# A minibinder at the helical face of a DUF3861 protein

The target is a DUF3861 family protein from Alphaproteobacteria, and the sequence used may be a single domain of it. Its site is mostly helical, with a hydrophobic patch bordered by polar and charged side chains.

Target sequence: MPSHYTITIQPNDGSGTRTGVAPLTFEIVNHDDLFAILSRIEANAAVPPAEAAEFVFGLKLFLEVLIRHRKNALFAELWSPMSDFVKRLKALGPRAPAYWRTQYCQS

Starting minibinder, 73 residues: EPEIILEYPKGKKAEGEKAVAALRARAKELGLDVDIEPVAVKNQTAEEFAEDVKIAQEALNSKNVTVVNPFFN

This is the structural model for those sequences.
Amino acid sequence: MPSHYTITIQPNDGSGTRTGVAPLTFEIVNHDDLFAILSRIEANAAVPPAEAAEFVFGLKLFLEVLIRHRKNALFAELWSPMSDFVKRLKALGPRAPAYWRTQYCQS
Amino acid sequence: EPEIILEYPKGKKAEGEKAVAALRARAKELGLDVDIEPVAVKNQTAEEFAEDVKIAQEALNSKNVTVVNPFFN
Repeated sequence: MPSHYTITIQPNDGSGTRTGVAPLTFEIVNHDDLFAILSRIEANAAVPPAEAAEFVFGLKLFLEVLIRHRKNALFAELWSPMSDFVKRLKALGPRAPAYWRTQYCQS
Repeated sequence: EPEIILEYPKGKKAEGEKAVAALRARAKELGLDVDIEPVAVKNQTAEEFAEDVKIAQEALNSKNVTVVNPFFN
């Protein structure tokens, strides 16, 4: 039951207004439901809420590439530390205290 | 496309390969077309390895194998 997505990156001017630069659009397949994982990360507060989508989509897109190229010498050494990182991420659990939340809001 | 990626402790390649061979034999017995491959990791305990093998076995036995790897719950 892999999930399929269309991803579009649209350049903008920093205020949210589209530039005249053409977007990049590409198709991906992911082993996971990315929105379900996003909900888990929002709940466990691993990062500030404003960064959750950036973190989850960046992480999962990279991990699918890592899985596909795990036998290539460039990628092979990353498997173990990324596996450890994901294990620690999952261990945070839902509604973990978010000590960074106060610092993030003040900055 | 269904695949199982089985982590095993670095330095215990023979154990990892044996576990993968057993999983492949089980998949064949069940008539499943599943890619099953080992990957060495530095920080896995024997208990974690055994649990990963159990999860893979349960996925095969339920015939509910989409992907089994450390980046999926």

The binder meets this site with two strands and several loop residues, some near its C-terminus. All structures and changes in binding here come from computation, not experiment. Each step starts from the best design so far, and its edits are carried forward only where stated.

## The hydrophobic patch and the strands beside it

Step 1 is Phe71→Trp in the binder's C-terminal loop. Phe71 rests against target Leu63, Leu66, Ile67, Trp79, Met82, Ser83 and Val86, with a backbone hydrogen bond to Lys60. With this edit, the binder is expected to bind about as tightly. Trp71 keeps Leu63, Leu66, Ile67 and Trp79, and its backbone bond moves to target Lys90. The larger ring may make up for the contacts it loses.

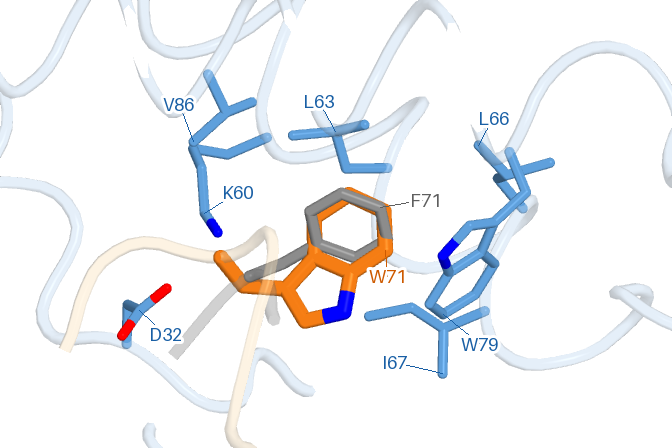
Phe71→Trp near target Leu63, Ile67 and Trp79, with the old side chain gray, the new one orange and target residues blue. The close-ups each come from a single predicted structure, whose polar contacts are dashed; some don't hold up in repeat predictions, and the text doesn't count them.

Step 2 pairs Glu7→Asp with Lys42→Tyr. Glu7, on the first strand, hydrogen-bonds to target Trp79 and Ser83 and forms a salt bridge with Lys87; loop residue Lys42 has a backbone hydrogen bond to target Ser80. In the model, these edits render the binder less sticky toward the target. No reliable pose emerges. Aspartate may be too short to reach its partners, though the tyrosine could also be responsible.

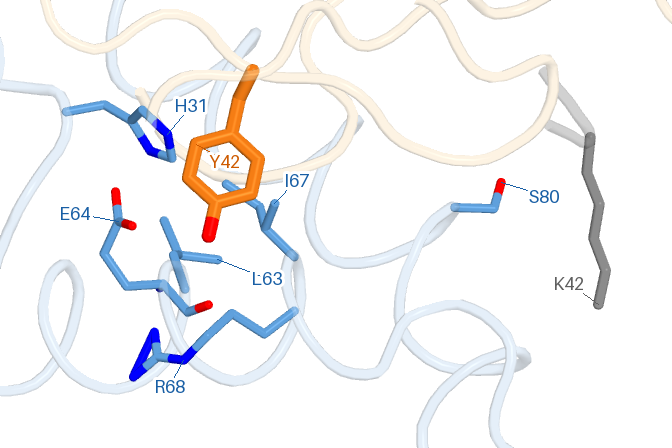
Lys42→Tyr, overlaid on the earlier pose, with target Ile67, Arg68 and Ser80.

Step 3 makes Glu7→Pro alone, replacing the same link to target Trp79, Ser83 and Lys87. The modelled variant is seemingly a weaker binder, and its placement is uncertain. Proline cannot make glutamate's polar contacts and may also distort the strand.

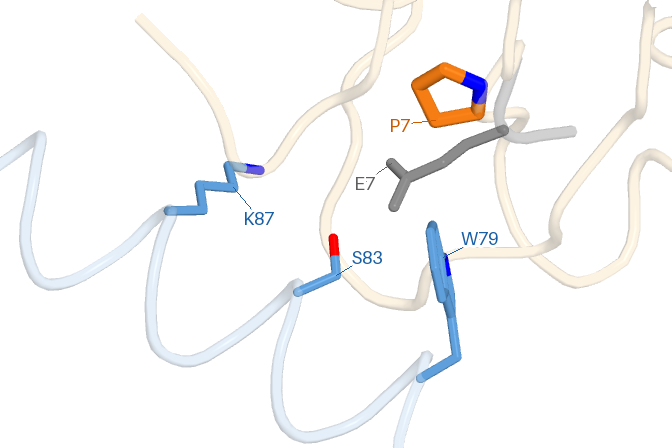
Glu7→Pro with target Trp79, Ser83 and Lys87.

Step 4 combines two loop edits, Lys42→Pro and Phe72→Pro. Lys42 has its backbone bond to target Ser80, while Phe72 only grazes target Asp32 and Lys90. Relative to the best design so far, the pair is predicted to make a poorer binder. The complex is too uncertain to read contacts from, but either proline could restrict a backbone shape that binding needs.

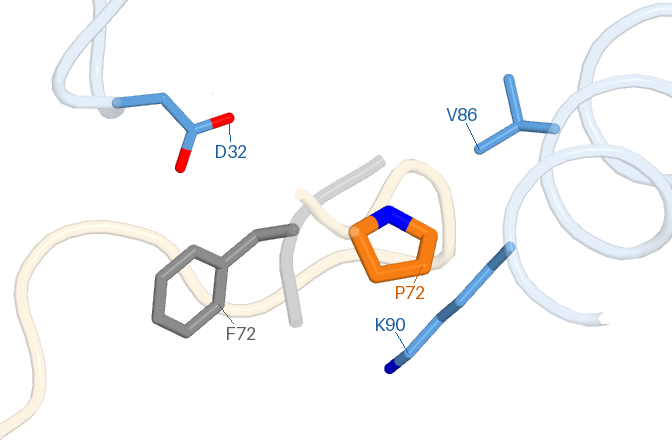
Phe72→Pro with target Asp32, Val86 and Lys90.

Step 5 is Ile5→Gln, on the first strand, where isoleucine lies against target Arg70 and Trp79. With glutamine, the binder is expected to bind less tightly. It finds no dependable pose, perhaps because a flexible, polar side chain covers the tryptophan ring less well than a branched, hydrophobic one.

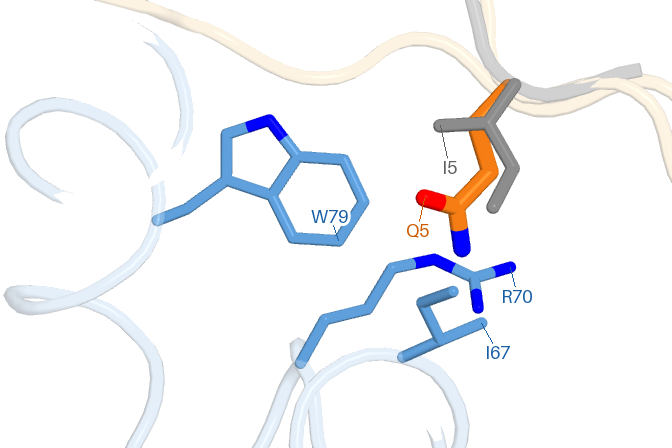
Ile5→Gln, overlaid on the earlier pose, with target Ile67, Arg70 and Trp79.

Step 6 is Val41→Gln, on the second strand, where valine touches only target Ser80. The edit renders the modelled binder far stickier, and it is carried forward. Gln41 lies against target Ser80 and Ser83 and hydrogen-bonds to Ser83 and Asp84. Its longer reach and its amide, which can both donate and accept hydrogen bonds, probably suit this polar stretch of helix.

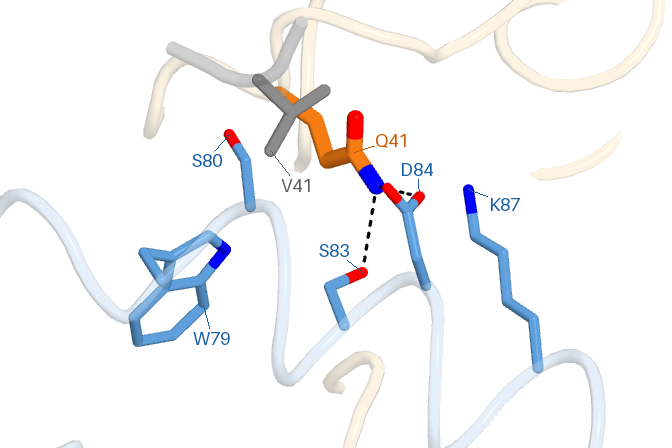
Val41→Gln with target Ser80, Ser83 and Asp84.

Step 7 tries Glu7→Ile at the strand position that bonds to target Trp79, Ser83 and Lys87. Modelled with the target, the variant appears to be a far weaker binder, with no trustworthy placement. Isoleucine generally suits strands, so the likely cause is the missing carboxylate, which would also fit the result with proline.

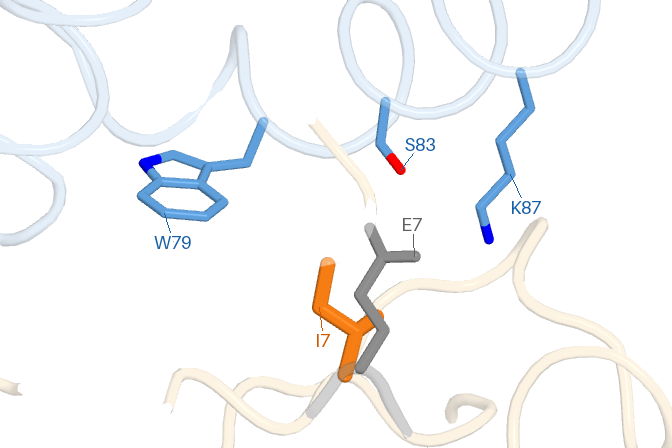
Glu7→Ile with target Trp79, Ser83 and Lys87.

## The N-terminus and the C-terminal loop

Step 8 is Glu1→Phe at the binder's N-terminus, which leans on target Arg68. Compared with the best design so far, this makes a roughly equivalent binder in the prediction. Phe1 instead meets target His31, Glu64 and Ile67, apparently trading one peripheral contact for others of similar worth.

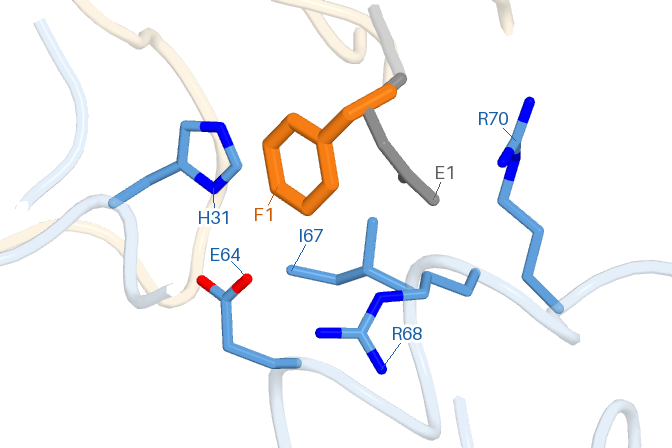
Glu1→Phe with target His31, Glu64, Ile67 and Arg68.

Step 9 is Asn73→Leu at the C-terminus, where asparagine only brushes target Asp32, Arg40 and Lys90. With leucine, the binder is expected to bind about as tightly. Leu73 makes backbone hydrogen bonds to target Asp32 and Arg40 and nestles among Ile37, Lys60, Val86, Leu89 and Lys90. However, binder Phe72 leaves target Ile37, Arg40 and Lys60 for Asp32 and Lys90, so the gains and losses may cancel.

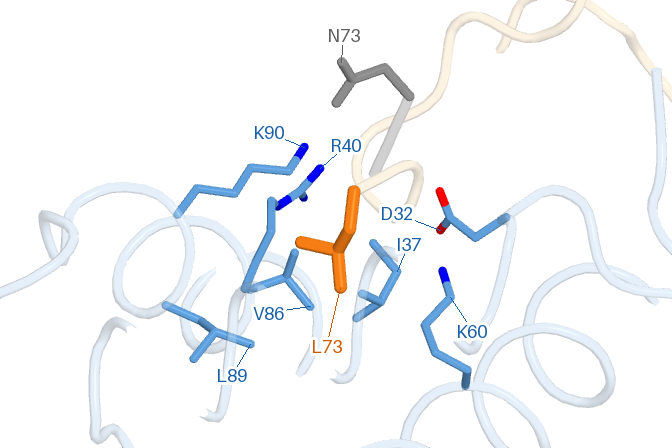
Asn73→Leu, with the old binder overlaid on the new pose, near target Ile37, Arg40 and Leu89.

Step 10 joins Glu1→Tyr to Glu37→Ser. Glu1 touches target Arg68, and Glu37, on the second strand, forms salt bridges with target Arg70 and Lys71. The edits leave the binder's computed stickiness about the same. Tyr1 skims target Pro2 and His31, and Ser37 hydrogen-bonds to target Arg70. Binder Pro2 leaves that arginine, but binder Glu3 pairs with it and bonds to target His31, possibly offsetting the lost bridges.

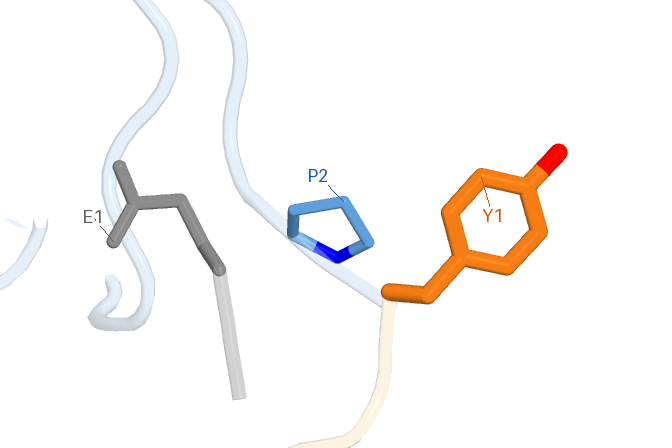
Glu1→Tyr, with the old binder overlaid on the new pose, near target Pro2.

Step 11 makes Glu1→Asp, beside target Arg68, and Phe71→Asp, in the hydrophobic patch. The modelled variant is seemingly a weaker binder. The pose shifts: Asp1 holds no lasting contact, and Asp71 has only a backbone bond to target Lys90. Replacing the ring with a charge probably costs more than new contacts from binder Ile5, Gln41 and Asn73 return, though neither edit is tested alone.

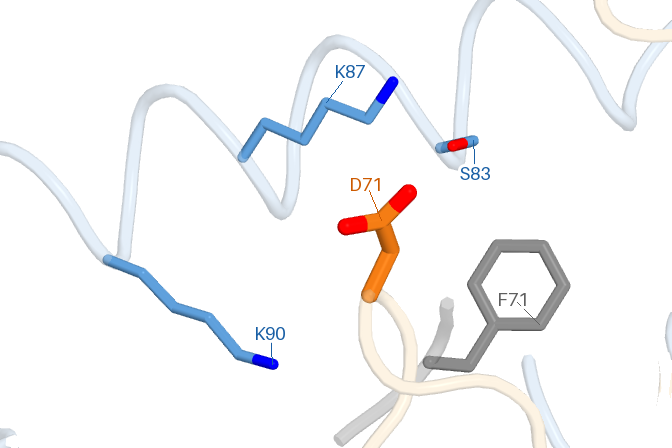
Phe71→Asp, with the old binder overlaid on the new pose, near target Ser83, Lys87 and Lys90.

Step 12 combines Pro70→Thr and Asn73→Trp. Pro70 sits against target Trp79 with a backbone bond to Lys90, and Asn73 lightly touches target Asp32, Arg40 and Lys90. Relative to the best design so far, the pair is predicted to make a better binder, and both edits are kept.

Thr70 retains the backbone bond and meets target Ser83, Val86 and Lys87. Trp73 covers target Ile37, Arg40, Lys60, Val86, Leu89 and Lys90, with a backbone bond to Asp32, while binder Phe72 moves toward target His31 and Ile67. Leucine reached much the same surface without benefit, so the gain may come from the broader indole ring, the threonine or both.

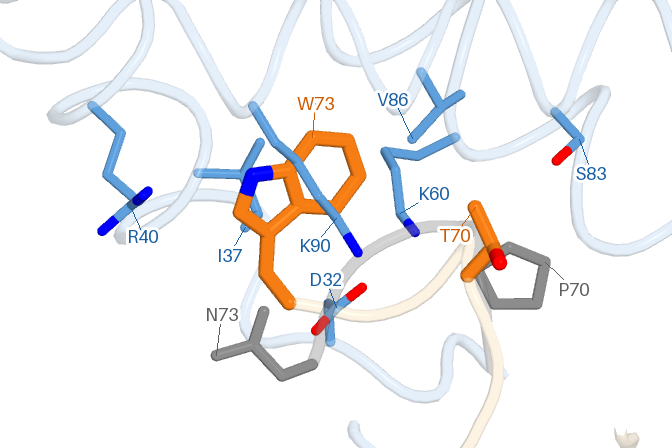
Pro70→Thr and Asn73→Trp with target Ile37, Arg40, Lys60, Ser83, Val86 and Lys90.

Step 13 pairs Ala40→Val with Phe72→Lys. Ala40, on the second strand, hardly reaches target Trp79 and Ser80; Phe72 now contacts target His31, Glu64 and Ile67, with a backbone bond to Lys90. With these edits, the binder is expected to bind more tightly, and both are carried forward.

Lys72 keeps the His31 and Lys90 contacts and adds a salt bridge to target Asp32, while Val40 stays marginal. Binder Thr70 gains target Trp79 and a hydrogen bond to Ser83, though it and binder Glu48 lose target Lys87. The new charge pair is a plausible cause, but valine may also steady the strand.

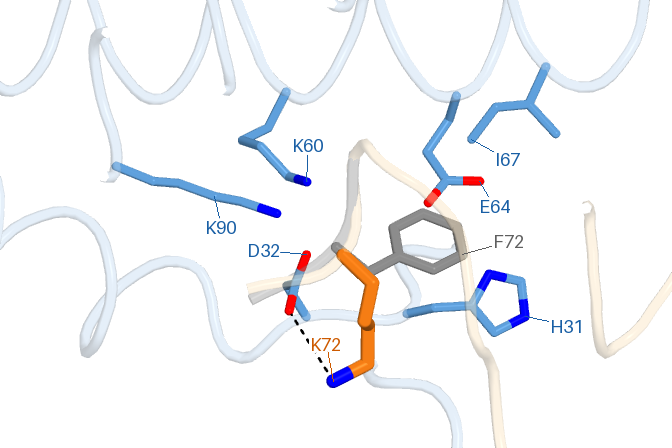
Phe72→Lys with target His31, Asp32, Glu64 and Lys90.

## The target's Trp79 helix and its surroundings

Step 14 makes Val40→Phe, at the fringe of target Trp79 and Ser80, and Phe71→Asp, in the hydrophobic patch. These edits render the modelled binder far less sticky, and no pose is convincing. As in step 11, a carboxylate likely suits the patch poorly; the extra bulk at binder position 40 may add to the cost.

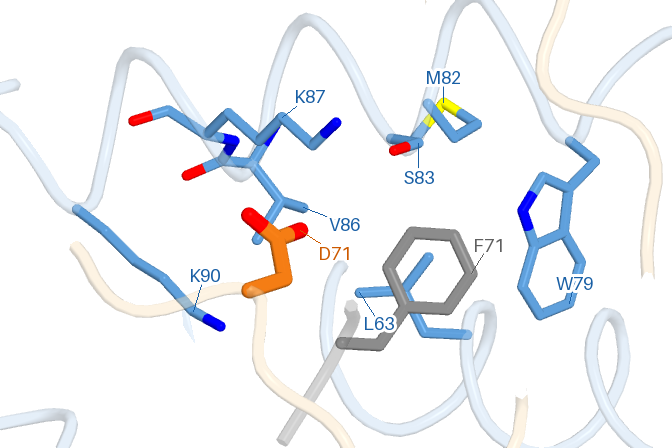
Phe71→Asp, overlaid on the earlier pose, with target Leu63, Trp79, Met82 and Val86.

Step 15 is Gln41→Val, restoring the starting residue where glutamine hydrogen-bonds to target Ser83 and Asp84. Modelled in the complex, this variant seems a weaker binder. Val41 touches only target Ser80, and binder Lys42 no longer packs against that serine. This supports the inference that the amide's hydrogen bonds matter.

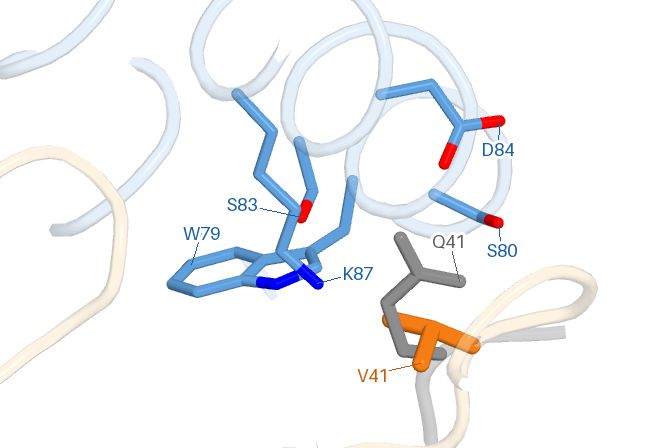
Gln41→Val with target Ser80, Ser83 and Asp84.

Step 16 combines Glu1→Arg and Lys72→Pro. Glu1 touches target Arg68 and now pairs with Arg70, while Lys72 engages target His31, Asp32 and Lys90. Against the best design so far, the edits make a far poorer binder in the prediction. The binder shifts, Arg1 finds no stable partner, and Pro72 lands on target Ser83, Val86 and Lys87. Binder Thr70 loses its Trp79 contact and Ser83 bond. Lost salt bridges and a reshaped loop could both contribute.

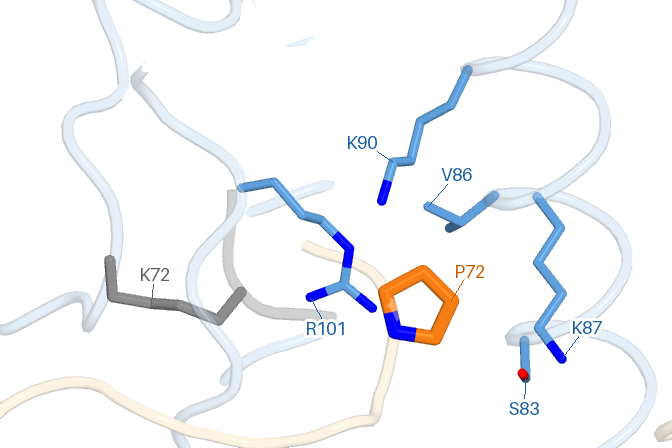
Lys72→Pro, with the old binder overlaid on the new pose, near target Ser83, Val86 and Lys87.

Step 17 makes Ile5→Ser and Val39→Trp. Both old strand residues rest on target Trp79, and Ile5 also touches target Arg70. With this pair, the binder is expected to bind far less tightly. Its position is unresolved, but serine may leave a gap while the new tryptophan crowds the target's own.

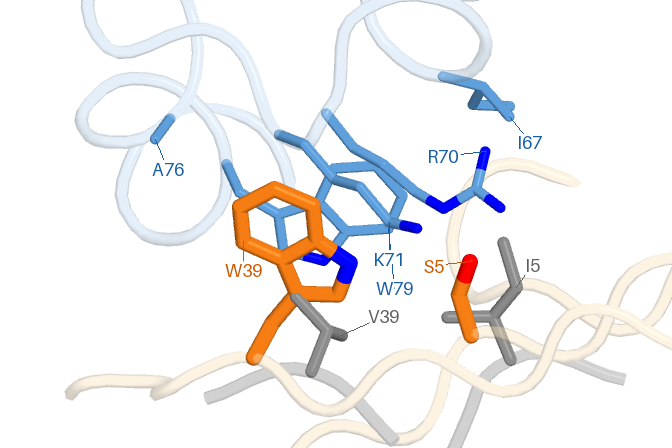
Ile5→Ser and Val39→Trp with target Arg70, Lys71 and Trp79.

Step 18 joins Glu1→Gln, beside target Arg68 and Arg70, to Phe71→Ile, in the hydrophobic patch. The edits are predicted to render the binder far less sticky. Gln1 has no persistent contact. Ile71 keeps target Lys60, Leu63, Ile67 and Trp79 but misses Leu66, Met82, Ser83 and Val86. Tryptophan was tolerated here despite also losing contacts, so ring size or flatness may matter, though the loss of Glu1's salt bridge could share the blame.

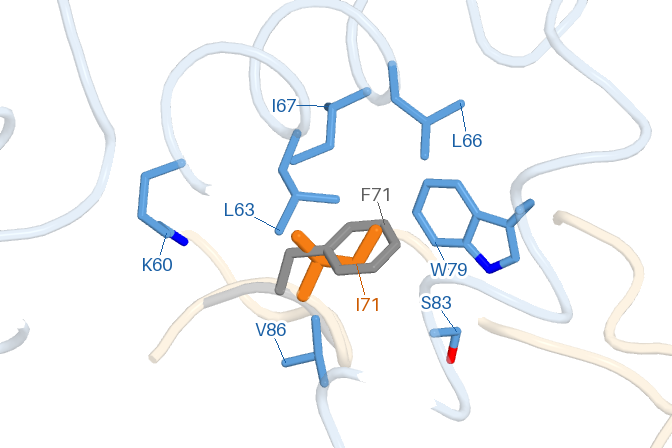
Phe71→Ile with target Leu63, Leu66, Ile67, Trp79 and Val86.

Step 19 pairs Gln41→Glu with Gln44→Phe. Gln41 bonds to target Ser83 and Asp84, whereas loop residue Gln44 scarcely meets target Lys87. The modelled variant is seemingly a far weaker binder. Glu41 still lies against target Ser80 and Ser83, but loses its hydrogen bonds and brings a negative charge close to Asp84. Phe44 stays peripheral, so repulsion is the likelier explanation, although the edits are not separated.

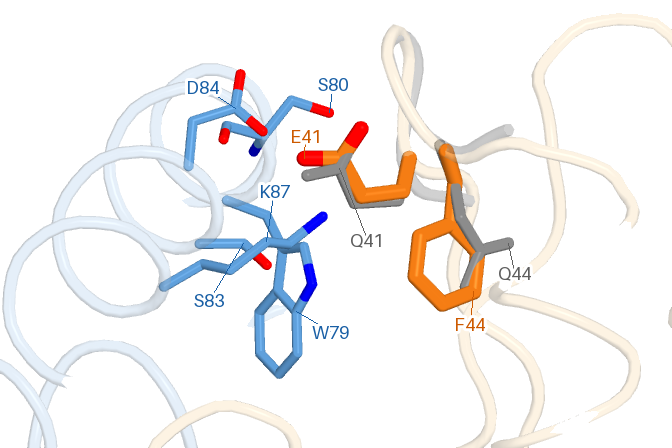
Gln41→Glu and Gln44→Phe with target Ser83, Asp84 and Lys87.

## The interface as a whole

The best design overall comes from step 13 and carries Ala40→Val, Val41→Gln, Pro70→Thr, Phe72→Lys and Asn73→Trp. It is predicted to bind far more tightly than the start, and its interface is modelled with confidence.

Final sequence: EPEIILEYPKGKKAEGEKAVAALRARAKELGLDVDIEPVVQKNQTAEEFAEDVKIAQEALNSKNVTVVNTFKW

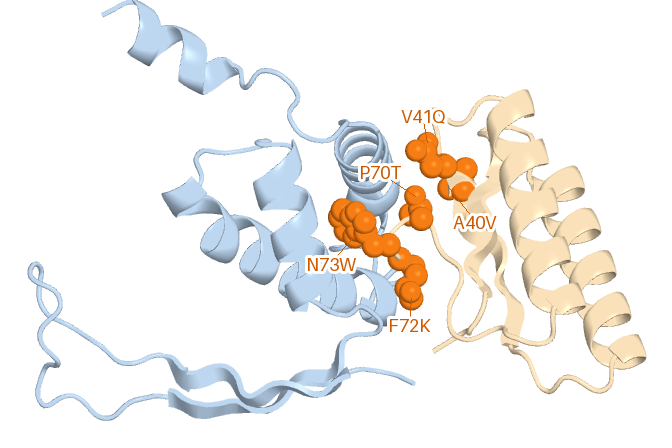
The final complex, with the target pale blue, the binder pale orange and side chains that differ from the start as orange spheres.

The predictions favor an aromatic ring at binder position 71, in the patch around target Leu63, Ile67 and Trp79, with branched hydrophobic residues at positions 5 and 39 against the same tryptophan. Along the polar side of that helix, they favor glutamate at binder position 7, reaching target Ser83 and Lys87, and a neutral glutamine at 41, reaching target Ser83 and Asp84. Gln41 is the best-supported gain, having been tested alone in both directions.

In the C-terminal loop, the predictions favor Thr70, Lys72 opposite target Asp32, and Trp73 across target Ile37, Val86 and Leu89, although each arrived with another edit. Binder positions 1 and 37 appear more forgiving. The predictions argue against aspartate or isoleucine at 71, a polar residue at 5, an acid facing target Asp84, any of the tested replacements for Glu7, and proline at 42 or 72, with the caution that many of these were seen only in pairs.